Designing an antibody Fv against a cupin protein

The target is a cupin type-2 domain-containing protein from Burkholderiaceae, or possibly one domain of it. The site we are considering is made mostly of loops, including the C-terminal tail of the chain shown.

Here is the target: MLIQWDDLPQGSAPRPGMSRKTVCGEQMSAMWVETSPATVFDGRLHHHPHEQMLLVIDGTVSVQIEDDVVHAEPGQLVYFRPMSRHAVVGVGPQGARYYELSAPARIDQLPGWVAGSALRY

Here is the starting Fv: VH: EVQLVESGGGLVQPGGSLRLSCAASGFDLRYNLMHWVRQAPGKGLEWVAYIFAQINLISYADSVKGRFTISADTSKNTAYLQMNSLRAEDTAVYYCARDYVYTDIDLDYWGQGTLVTVSS VL: DIQMTQSPSSLSASVGDRVTITCRASQSSSYLRAWYQQKPGKAPKLLIYSASTLLSGVPSRFSGSRSGTDFTLTISSLQPEDFATYYCQQEYSRKGTYTFGQGTKVEIK

The predicted pose of the binder on its target:
Amino acid sequence: MLIQWDDLPQGSAPRPGMSRKTVCGEQMSAMWVETSPATVFDGRLHHHPHEQMLLVIDGTVSVQIEDDVVHAEPGQLVYFRPMSRHAVVGVGPQGARYYELSAPARIDQLPGWVAGSALRY
Amino acid sequence: EVQLVESGGGLVQPGGSLRLSCAASGFDLRYNLMHWVRQAPGKGLEWVAYIFAQINLISYADSVKGRFTISADTSKNTAYLQMNSLRAEDTAVYYCARDYVYTDIDLDYWGQGTLVTVSS
Amino acid sequence: DIQMTQSPSSLSASVGDRVTITCRASQSSSYLRAWYQQKPGKAPKLLIYSASTLLSGVPSRFSGSRSGTDFTLTISSLQPEDFATYYCQQEYSRKGTYTFGQGTKVEIK
Repeated sequence: MLIQWDDLPQGSAPRPGMSRKTVCGEQMSAMWVETSPATVFDGRLHHHPHEQMLLVIDGTVSVQIEDDVVHAEPGQLVYFRPMSRHAVVGVGPQGARYYELSAPARIDQLPGWVAGSALRY
Repeated sequence: EVQLVESGGGLVQPGGSLRLSCAASGFDLRYNLMHWVRQAPGKGLEWVAYIFAQINLISYADSVKGRFTISADTSKNTAYLQMNSLRAEDTAVYYCARDYVYTDIDLDYWGQGTLVTVSS
Repeated sequence: DIQMTQSPSSLSASVGDRVTITCRASQSSSYLRAWYQQKPGKAPKLLIYSASTLLSGVPSRFSGSRSGTDFTLTISSLQPEDFATYYCQQEYSRKGTYTFGQGTKVEIK
């Protein structure tokens, strides 16, 4: 099945200037994120047991993992171990487009989810 | 109705072994960290281990590493704690508790506990 | 190796009293998460999660707060059913481990 991101609704909890869309499979999920450079990130680190990767398609993405900040460019992959504290803390001057991949699936990112969030602060 | 029922406790000599079970009902174990927490008589709570069976994520307290093994059988909706090389200080009531991975709610459901006594 | 200090270890109070129990982390307070109540012979019950959020069904006289490395449980007007032992809990994400405080026994005066 080919996924057409334009046909999907926004997921839960978008920030101003950000678009987030999630597809959940049986074992994993993908979230497609588009941001403008004006998107404001609160910098609050969170953790969860779900394993996660972030793949940059366009622009740059700044990510904090524990005490370290990394700056990911198109084609680069950021890996988050289960339970590691992390956050996206910024994007470059042109914004960014990136995937967040999770296993198991992040069903709490789907539209209409009201039971809370996997994110722990 | 969410329930957790521990079993397998009993009296055992030092150096012996026991296997505890935590039978879960009313929720799917696959979407939870399953924890073991113990309490020695008259003492406080001590976290022992968790397992997230979906991805085989396991963590142990330093006091039990190398002696205890946590596992789960998702088809039976049951978590286990294999306790080997038991010592007197392992004497405690052992609780299991759930930690649902799609909320930020901490250990919201606990079992009744099962007593392990390690004594000659 | 990272420890939590819970104080006091016990206290005596009367019905209607305001009671405050504190946990202190040796590091960042962002690891402090939950408060549990336990009565003799019973399993612990979650009262507060995510530092300050009251679990559904817990009376509003309970509240939690986090300030710096201090994590506080307050009972605004103690009731007879509140005489119990209270435990705080943290996660230590670097090791993926959990730690409980030593407990605070709240006794009738």

Numbering is sequential along each chain. Antibody residues carry the label VH or VL, and unlabelled residues belong to the target. The site offers proline rings at P49, P82 and P104, histidines at H47 and H50, an acidic pair at E66 and D67, and a tail that includes S117 and R120.

Each trial applies changes chosen by a script to the best design so far, which we call the working design. All structures and effects on binding here are computed, and it would take experiments to confirm them.

Trial 1 makes VH Y102->R and VL S93->N. The tyrosine, in CDR-H3, lies against H50 and the stretch from A105 to D108, hydrogen bonding to the backbone of A105 and A118. The serine, in CDR-L3, rests on R85. The variant is expected to be a much weaker binder, and it cannot be placed reliably on the target. Losing a well-surrounded aromatic ring is a plausible cause, though the serine change may contribute.

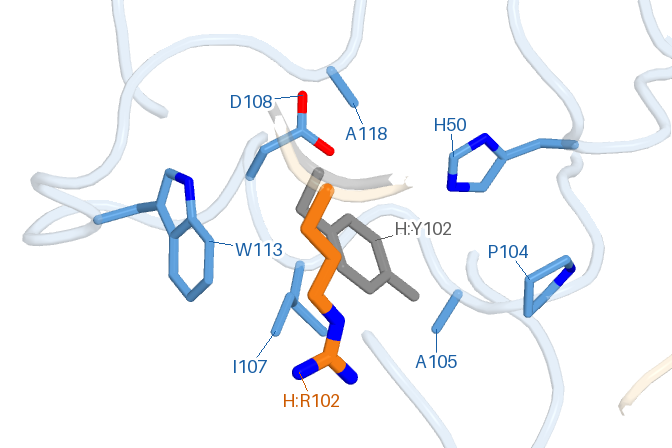
VH Y102->R near H50, I107 and D108, with the old side chain gray, the new one orange and target residues blue. The close-ups each come from a single predicted structure, whose polar contacts are dashed; the text goes by what most predictions agree on, which may be fewer bonds.

Trial 2 combines VH F52->Y, VH Q54->L and VL R33->Y. In CDR-H2, the phenylalanine covers P49 and P104, and the glutamine also meets P104. The CDR-L1 arginine lies against R120 despite their like charges. Together the changes are expected to hurt badly. No dependable complex emerges, so we cannot say which is responsible.

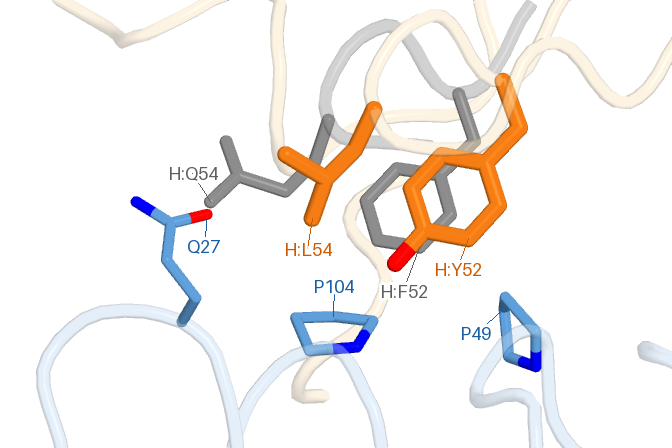
VH F52->Y and VH Q54->L beside P49 and P104.

Trial 3 tries VH Y102->D, at the ring touching H50 and I107, with VL Y31->F, at a CDR-L1 ring resting on R85. We expect a far weaker binder, whose position on the target is uncertain. Aspartate is short and could be repelled by D108, which makes it a likelier culprit than the hydroxyl lost from VL.

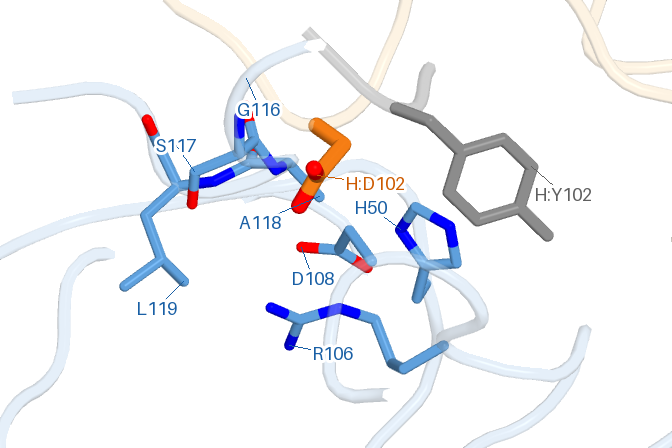
VH Y102->D, overlaid on the earlier design's pose, near H50, R106 and D108.

Trial 4 pairs VH Y102->M with VH T103->D, replacing that same CDR-H3 tyrosine and a neighbor whose backbone hydrogen bonds to R120. This is expected to hurt greatly, and the model offers no trustworthy contacts. Arginine, aspartate and methionine all lack a flat ring, suggesting that the ring matters, although none is tested alone.

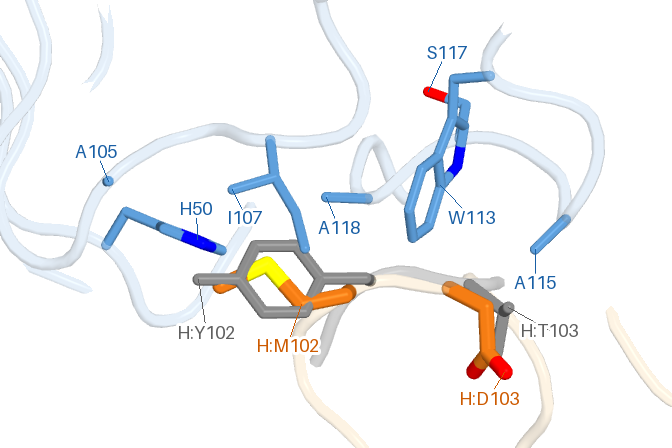
VH Y102->M and VH T103->D near H50, I107, W113 and S117.

Trial 5 makes VH L33->E, VL E91->R and VL Y98->F. The CDR-H1 leucine sits on P49. In CDR-L3, the glutamate hydrogen bonds to H47 and forms a salt bridge with R120, while the tyrosine grazes M83 and R120. A much weaker binder is expected, with no well-defined binding arrangement. Reversing the charge beside R120 probably turns attraction into repulsion, and an acid is a poor partner for a proline ring.

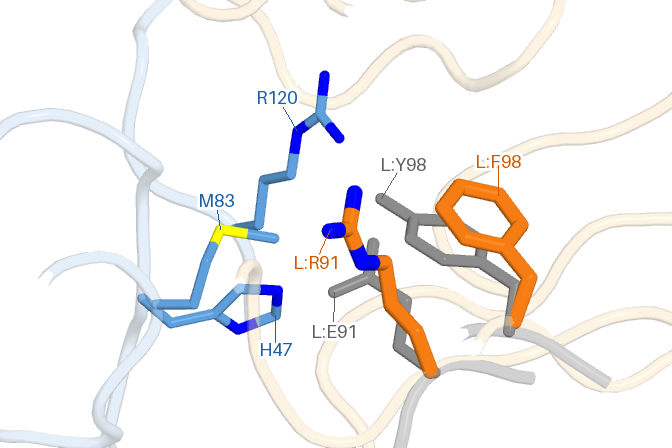
VL E91->R and VL Y98->F, overlaid on the earlier design's pose, with H47, M83 and R120.

Trial 6 brings VH L57->V, where leucine touches P49 and P82, and VH V101->Y, where valine touches P49 and H50. The pair is expected to hurt severely. The new geometry is uncertain, but the shorter residue may lose reach while the larger one crowds the site.

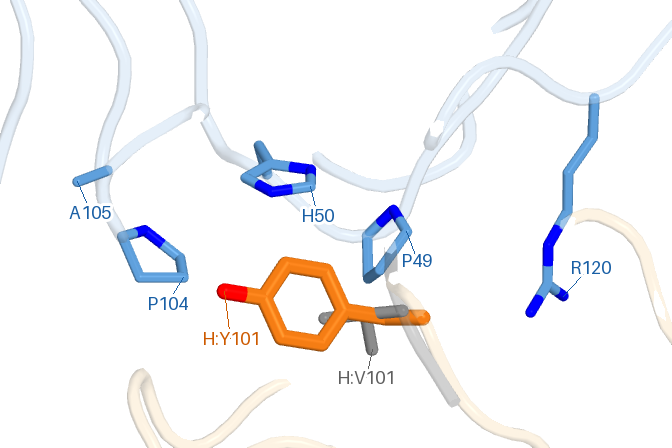
VH V101->Y among P49, H50 and P104.

Trial 7 makes VH T103->G and VL R33->Q. Both old residues meet R120, the threonine through its backbone and the arginine by direct packing. This variant is expected to be a stronger binder, and it becomes the working design. VH G103 makes a backbone-to-backbone hydrogen bond with S117, while VL Q33 has no lasting contact. VH Y102 gains a hydrogen bond to H50 and VL Y31 gains one to Y121, though VH Y100 loses its bond to R120. Glycine's flexibility may let CDR-H3 settle along the tail, but its effect cannot be separated from the removal of the arginine.

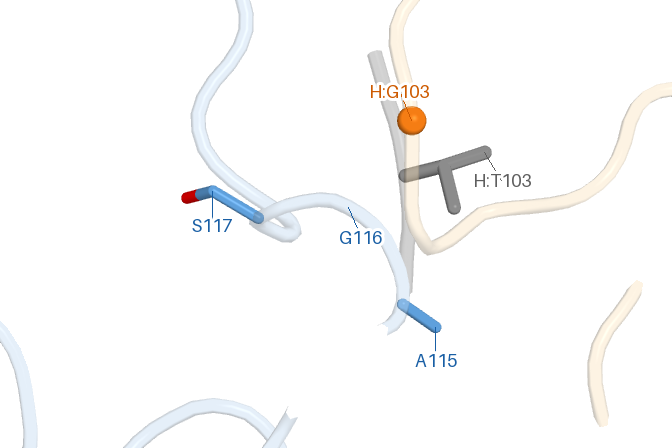
VH T103->G beside A115, G116 and S117.

Trial 8 combines VH D99->L, VH D104->S and VL S30->L. VH D99 forms a salt bridge with R120, VH D104 now only brushes L119 and R120, and VL S30 skims H47 and Y121. The set is expected to hurt a great deal. VH L99 hardly reaches R120, VH S104 bonds to the L119 backbone, and VL L30 finds no stable partner. Salt bridges appear from VH D106 to R120 and from VL R94 to E66, while VL Y98 loses a bond to R120. These mixed contacts do not explain so large a decline.

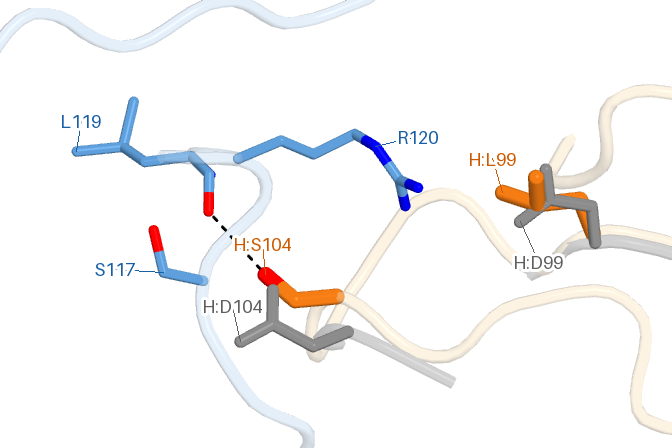
VH D104->S and VH D99->L near S117, L119 and R120.

Trial 9 tries VH I55->F and VH Y100->E. The isoleucine rests on P82, and the tyrosine lightly touches W113, A115 and R120. The expectation is a far weaker binder, and its placement is unresolved. The phenyl ring may be too bulky, or the tyrosine may support the shape of CDR-H3.

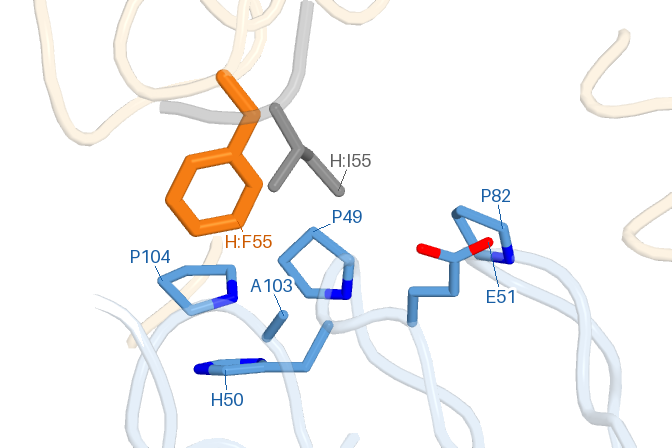
VH I55->F among P49, P82 and P104.

Trial 10 makes VH D99->Q, VL Q33->R and VL S52->T. The aspartate pairs with R120, while neither VL residue has a steady contact. These changes are expected to help, and all are carried forward. VH Q99 only grazes R120, but VH D106 takes up the salt bridge, VH D104 packs against R120, and the VH I105 backbone bonds to it. This rearrangement may outweigh lost contacts with P82 and H50. VL T52 stays off the target, and the restored VL R33 again sits near R120, so that like charge appears tolerable.

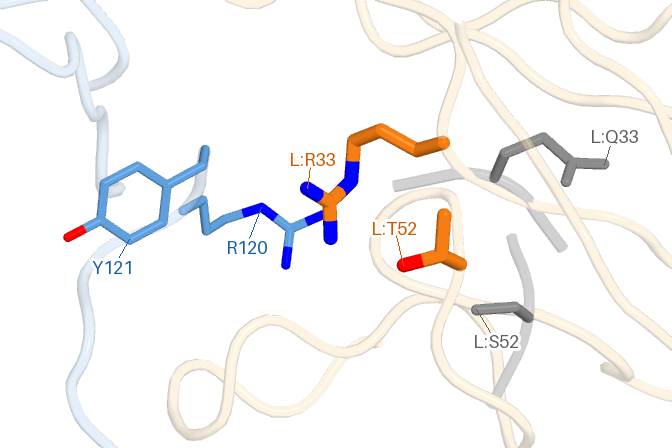
VL Q33->R and VL S52->T with R120 and Y121.

Trial 11 pairs VH I55->M with VH G103->R. The isoleucine now lies loosely near the site's prolines, and the glycine holds the S117 backbone. We expect this to hurt substantially. Yet the methionine packs against A103 and P104, and the arginine keeps the backbone bond. The contacts leave the result unexplained, although replacing glycine could strain the loop.

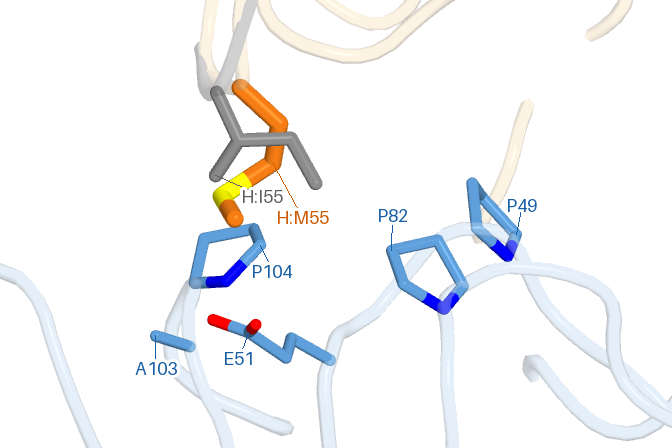
VH I55->M near P82, A103 and P104.

Trial 12 makes VH Q54->E, against P104, and VH D104->L, against R120. The result is expected to be a much weaker binder, with no credible model of the complex. Plausible costs are a new charge against a nonpolar ring and a lost negative charge beside R120.

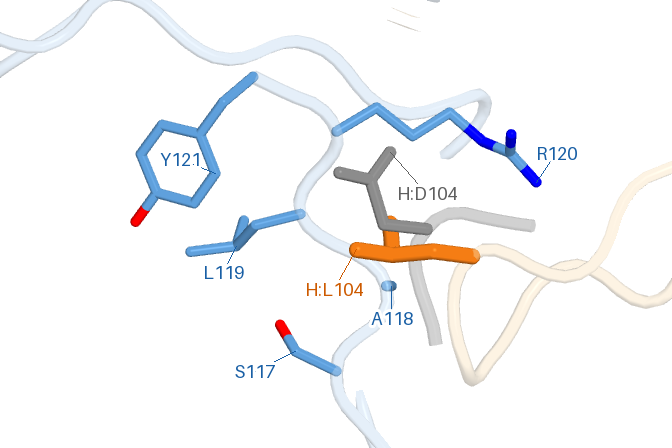
VH D104->L along the target's tail from S117 to Y121.

Trial 13 combines VH D104->W and VL E91->N. Both acids contact R120, and the glutamate also packs against H47 and hydrogen bonds to it. Replacing them is expected to hurt heavily. The new contacts cannot be read with confidence, but taking negative charge from around R120 is a likely cause.

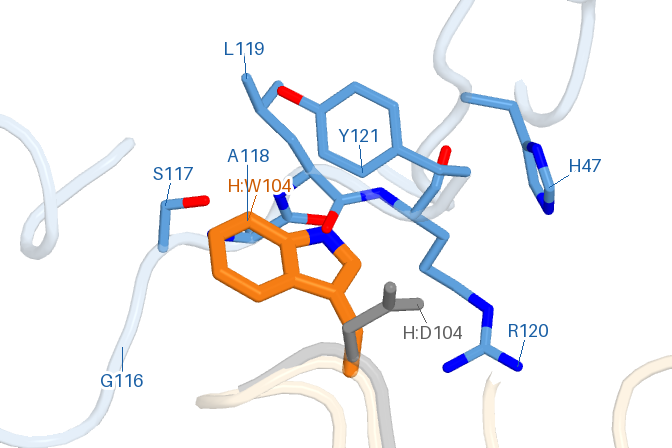
VH D104->W, overlaid on the earlier design's pose, near H47, S117 and R120.

Trial 14 brings VH F52->Y, VH G103->S and VL R94->Y. The phenylalanine covers P49 and P104, the glycine bonds to S117, and the arginine lies on E66 while forming a salt bridge with D67. A far weaker binder is expected. Both VH positions keep their contacts, and VL Y94 still meets E66, but the D67 bridge is gone. That loss may matter, as may the added hydroxyl or reduced flexibility in VH.

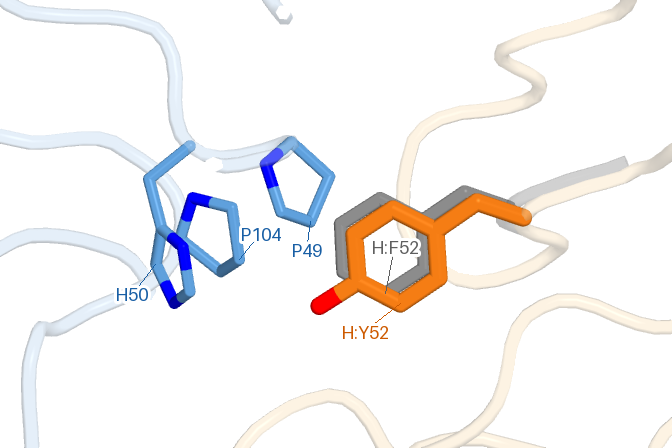
VH F52->Y beside P49, H50 and P104.

Trial 15 makes VH Y31->D in CDR-H1 and VL G96->R in CDR-L3. Neither old residue touches the target consistently. The variant is expected to be a stronger binder and becomes the working design. VH D31 still has no steady contact, whereas VL R96 hydrogen bonds to the P82 backbone and lies against M83, despite the like charge of nearby R81. Arginine's long stem and hydrogen-bonding tip suit that surface, although an indirect contribution from the aspartate remains possible.

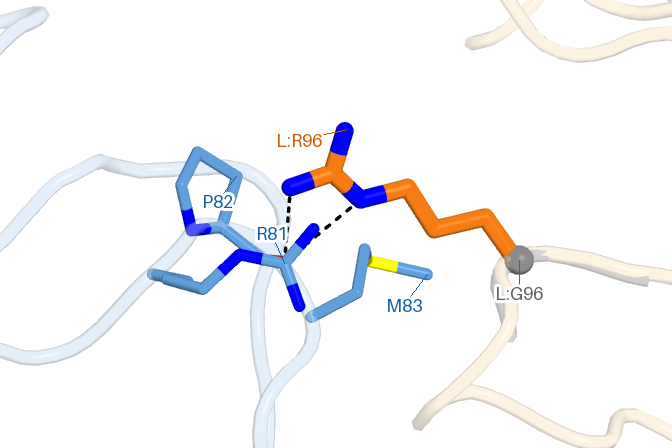
VL G96->R beside R81, P82 and M83.

Trial 16 tries VH G103->T, at the backbone link to S117, and VL E91->D, at the acid joining H47 and R120. This is expected to hurt sharply. The threonine now touches A115 and bonds through its backbone to R120 instead of S117. The aspartate keeps H47 but loses the salt bridge, probably because it is one carbon shorter. VH Y102 and VH D104 also lose packing along the tail, so either change could be costly.

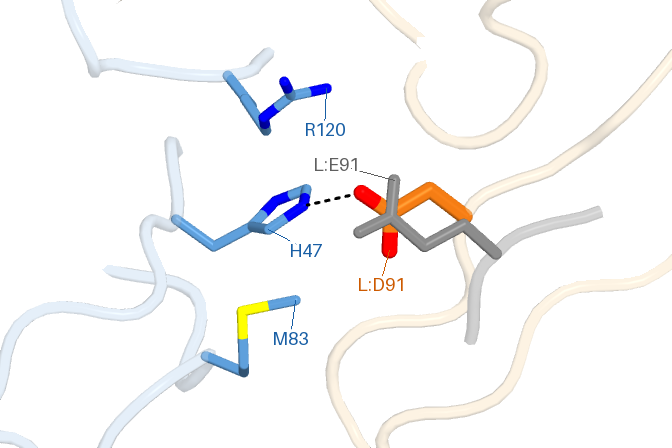
VL E91->D with H47, M83 and R120.

Trial 17 combines VH D104->I, VH D106->N and VL R33->G. VH D104 lies on R120 and bonds to the Y121 backbone, VH D106 forms a salt bridge with R120, and VL R33 sits close by. We expect a much weaker binder. The isoleucine keeps the packing without the hydrogen bond, and the other new residues make no stable contact. Losing acidic partners for R120 probably outweighs any relief from removing the like charge.

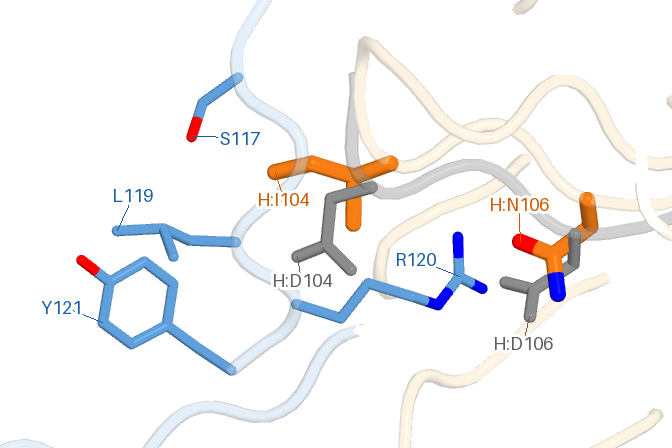
VH D104->I and VH D106->N near L119, R120 and Y121.

The best design overall is the one from trial 15, expected to be a much stronger binder than the start, with a confidently predicted interface. It carries VH Y31->D, VH D99->Q, VH T103->G, VL S52->T and VL G96->R.

Here is its sequence: VH: EVQLVESGGGLVQPGGSLRLSCAASGFDLRDNLMHWVRQAPGKGLEWVAYIFAQINLISYADSVKGRFTISADTSKNTAYLQMNSLRAEDTAVYYCARQYVYGDIDLDYWGQGTLVTVSS VL: DIQMTQSPSSLSASVGDRVTITCRASQSSSYLRAWYQQKPGKAPKLLIYSATTLLSGVPSRFSGSRSGTDFTLTISSLQPEDFATYYCQQEYSRKRTYTFGQGTKVEIK

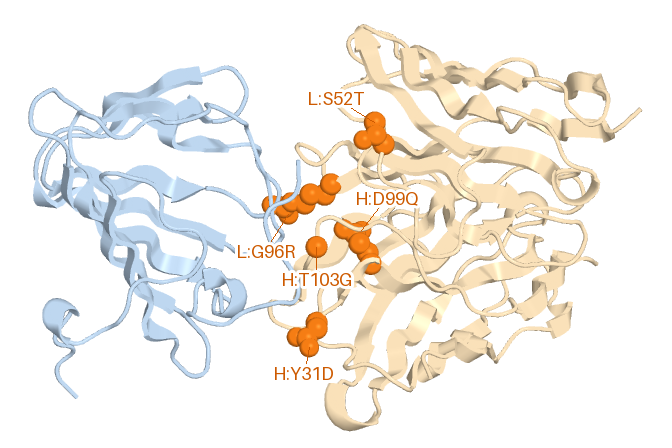
The whole final complex, with the target pale blue, the binder pale orange and side chains that differ from the start as orange spheres.

So what does this target want? The predictions favor acids around R120: a glutamate at VL E91, long enough to reach both H47 and R120, and aspartates at VH D104 and VH D106. They favor an aromatic ring at VH Y102 against I107, D108 and W113, with flexible VH G103 pairing with the S117 backbone. The prolines are best covered by the mostly nonpolar surface of VH L33, VH F52, VH I55, VH L57 and VH V101, along with neutral VH Q54. In CDR-L3, arginines suit the site, VL R94 pairing with D67 and VL R96 reaching P82 and M83.

Because every trial combines changes, these preferences are inferences. Within that limit, the predictions argue against shortening or reversing the acid at VL E91, removing the acids at VH D104 and VH D106, replacing VH Y102 or VH G103, and adding charge or bulk against the prolines.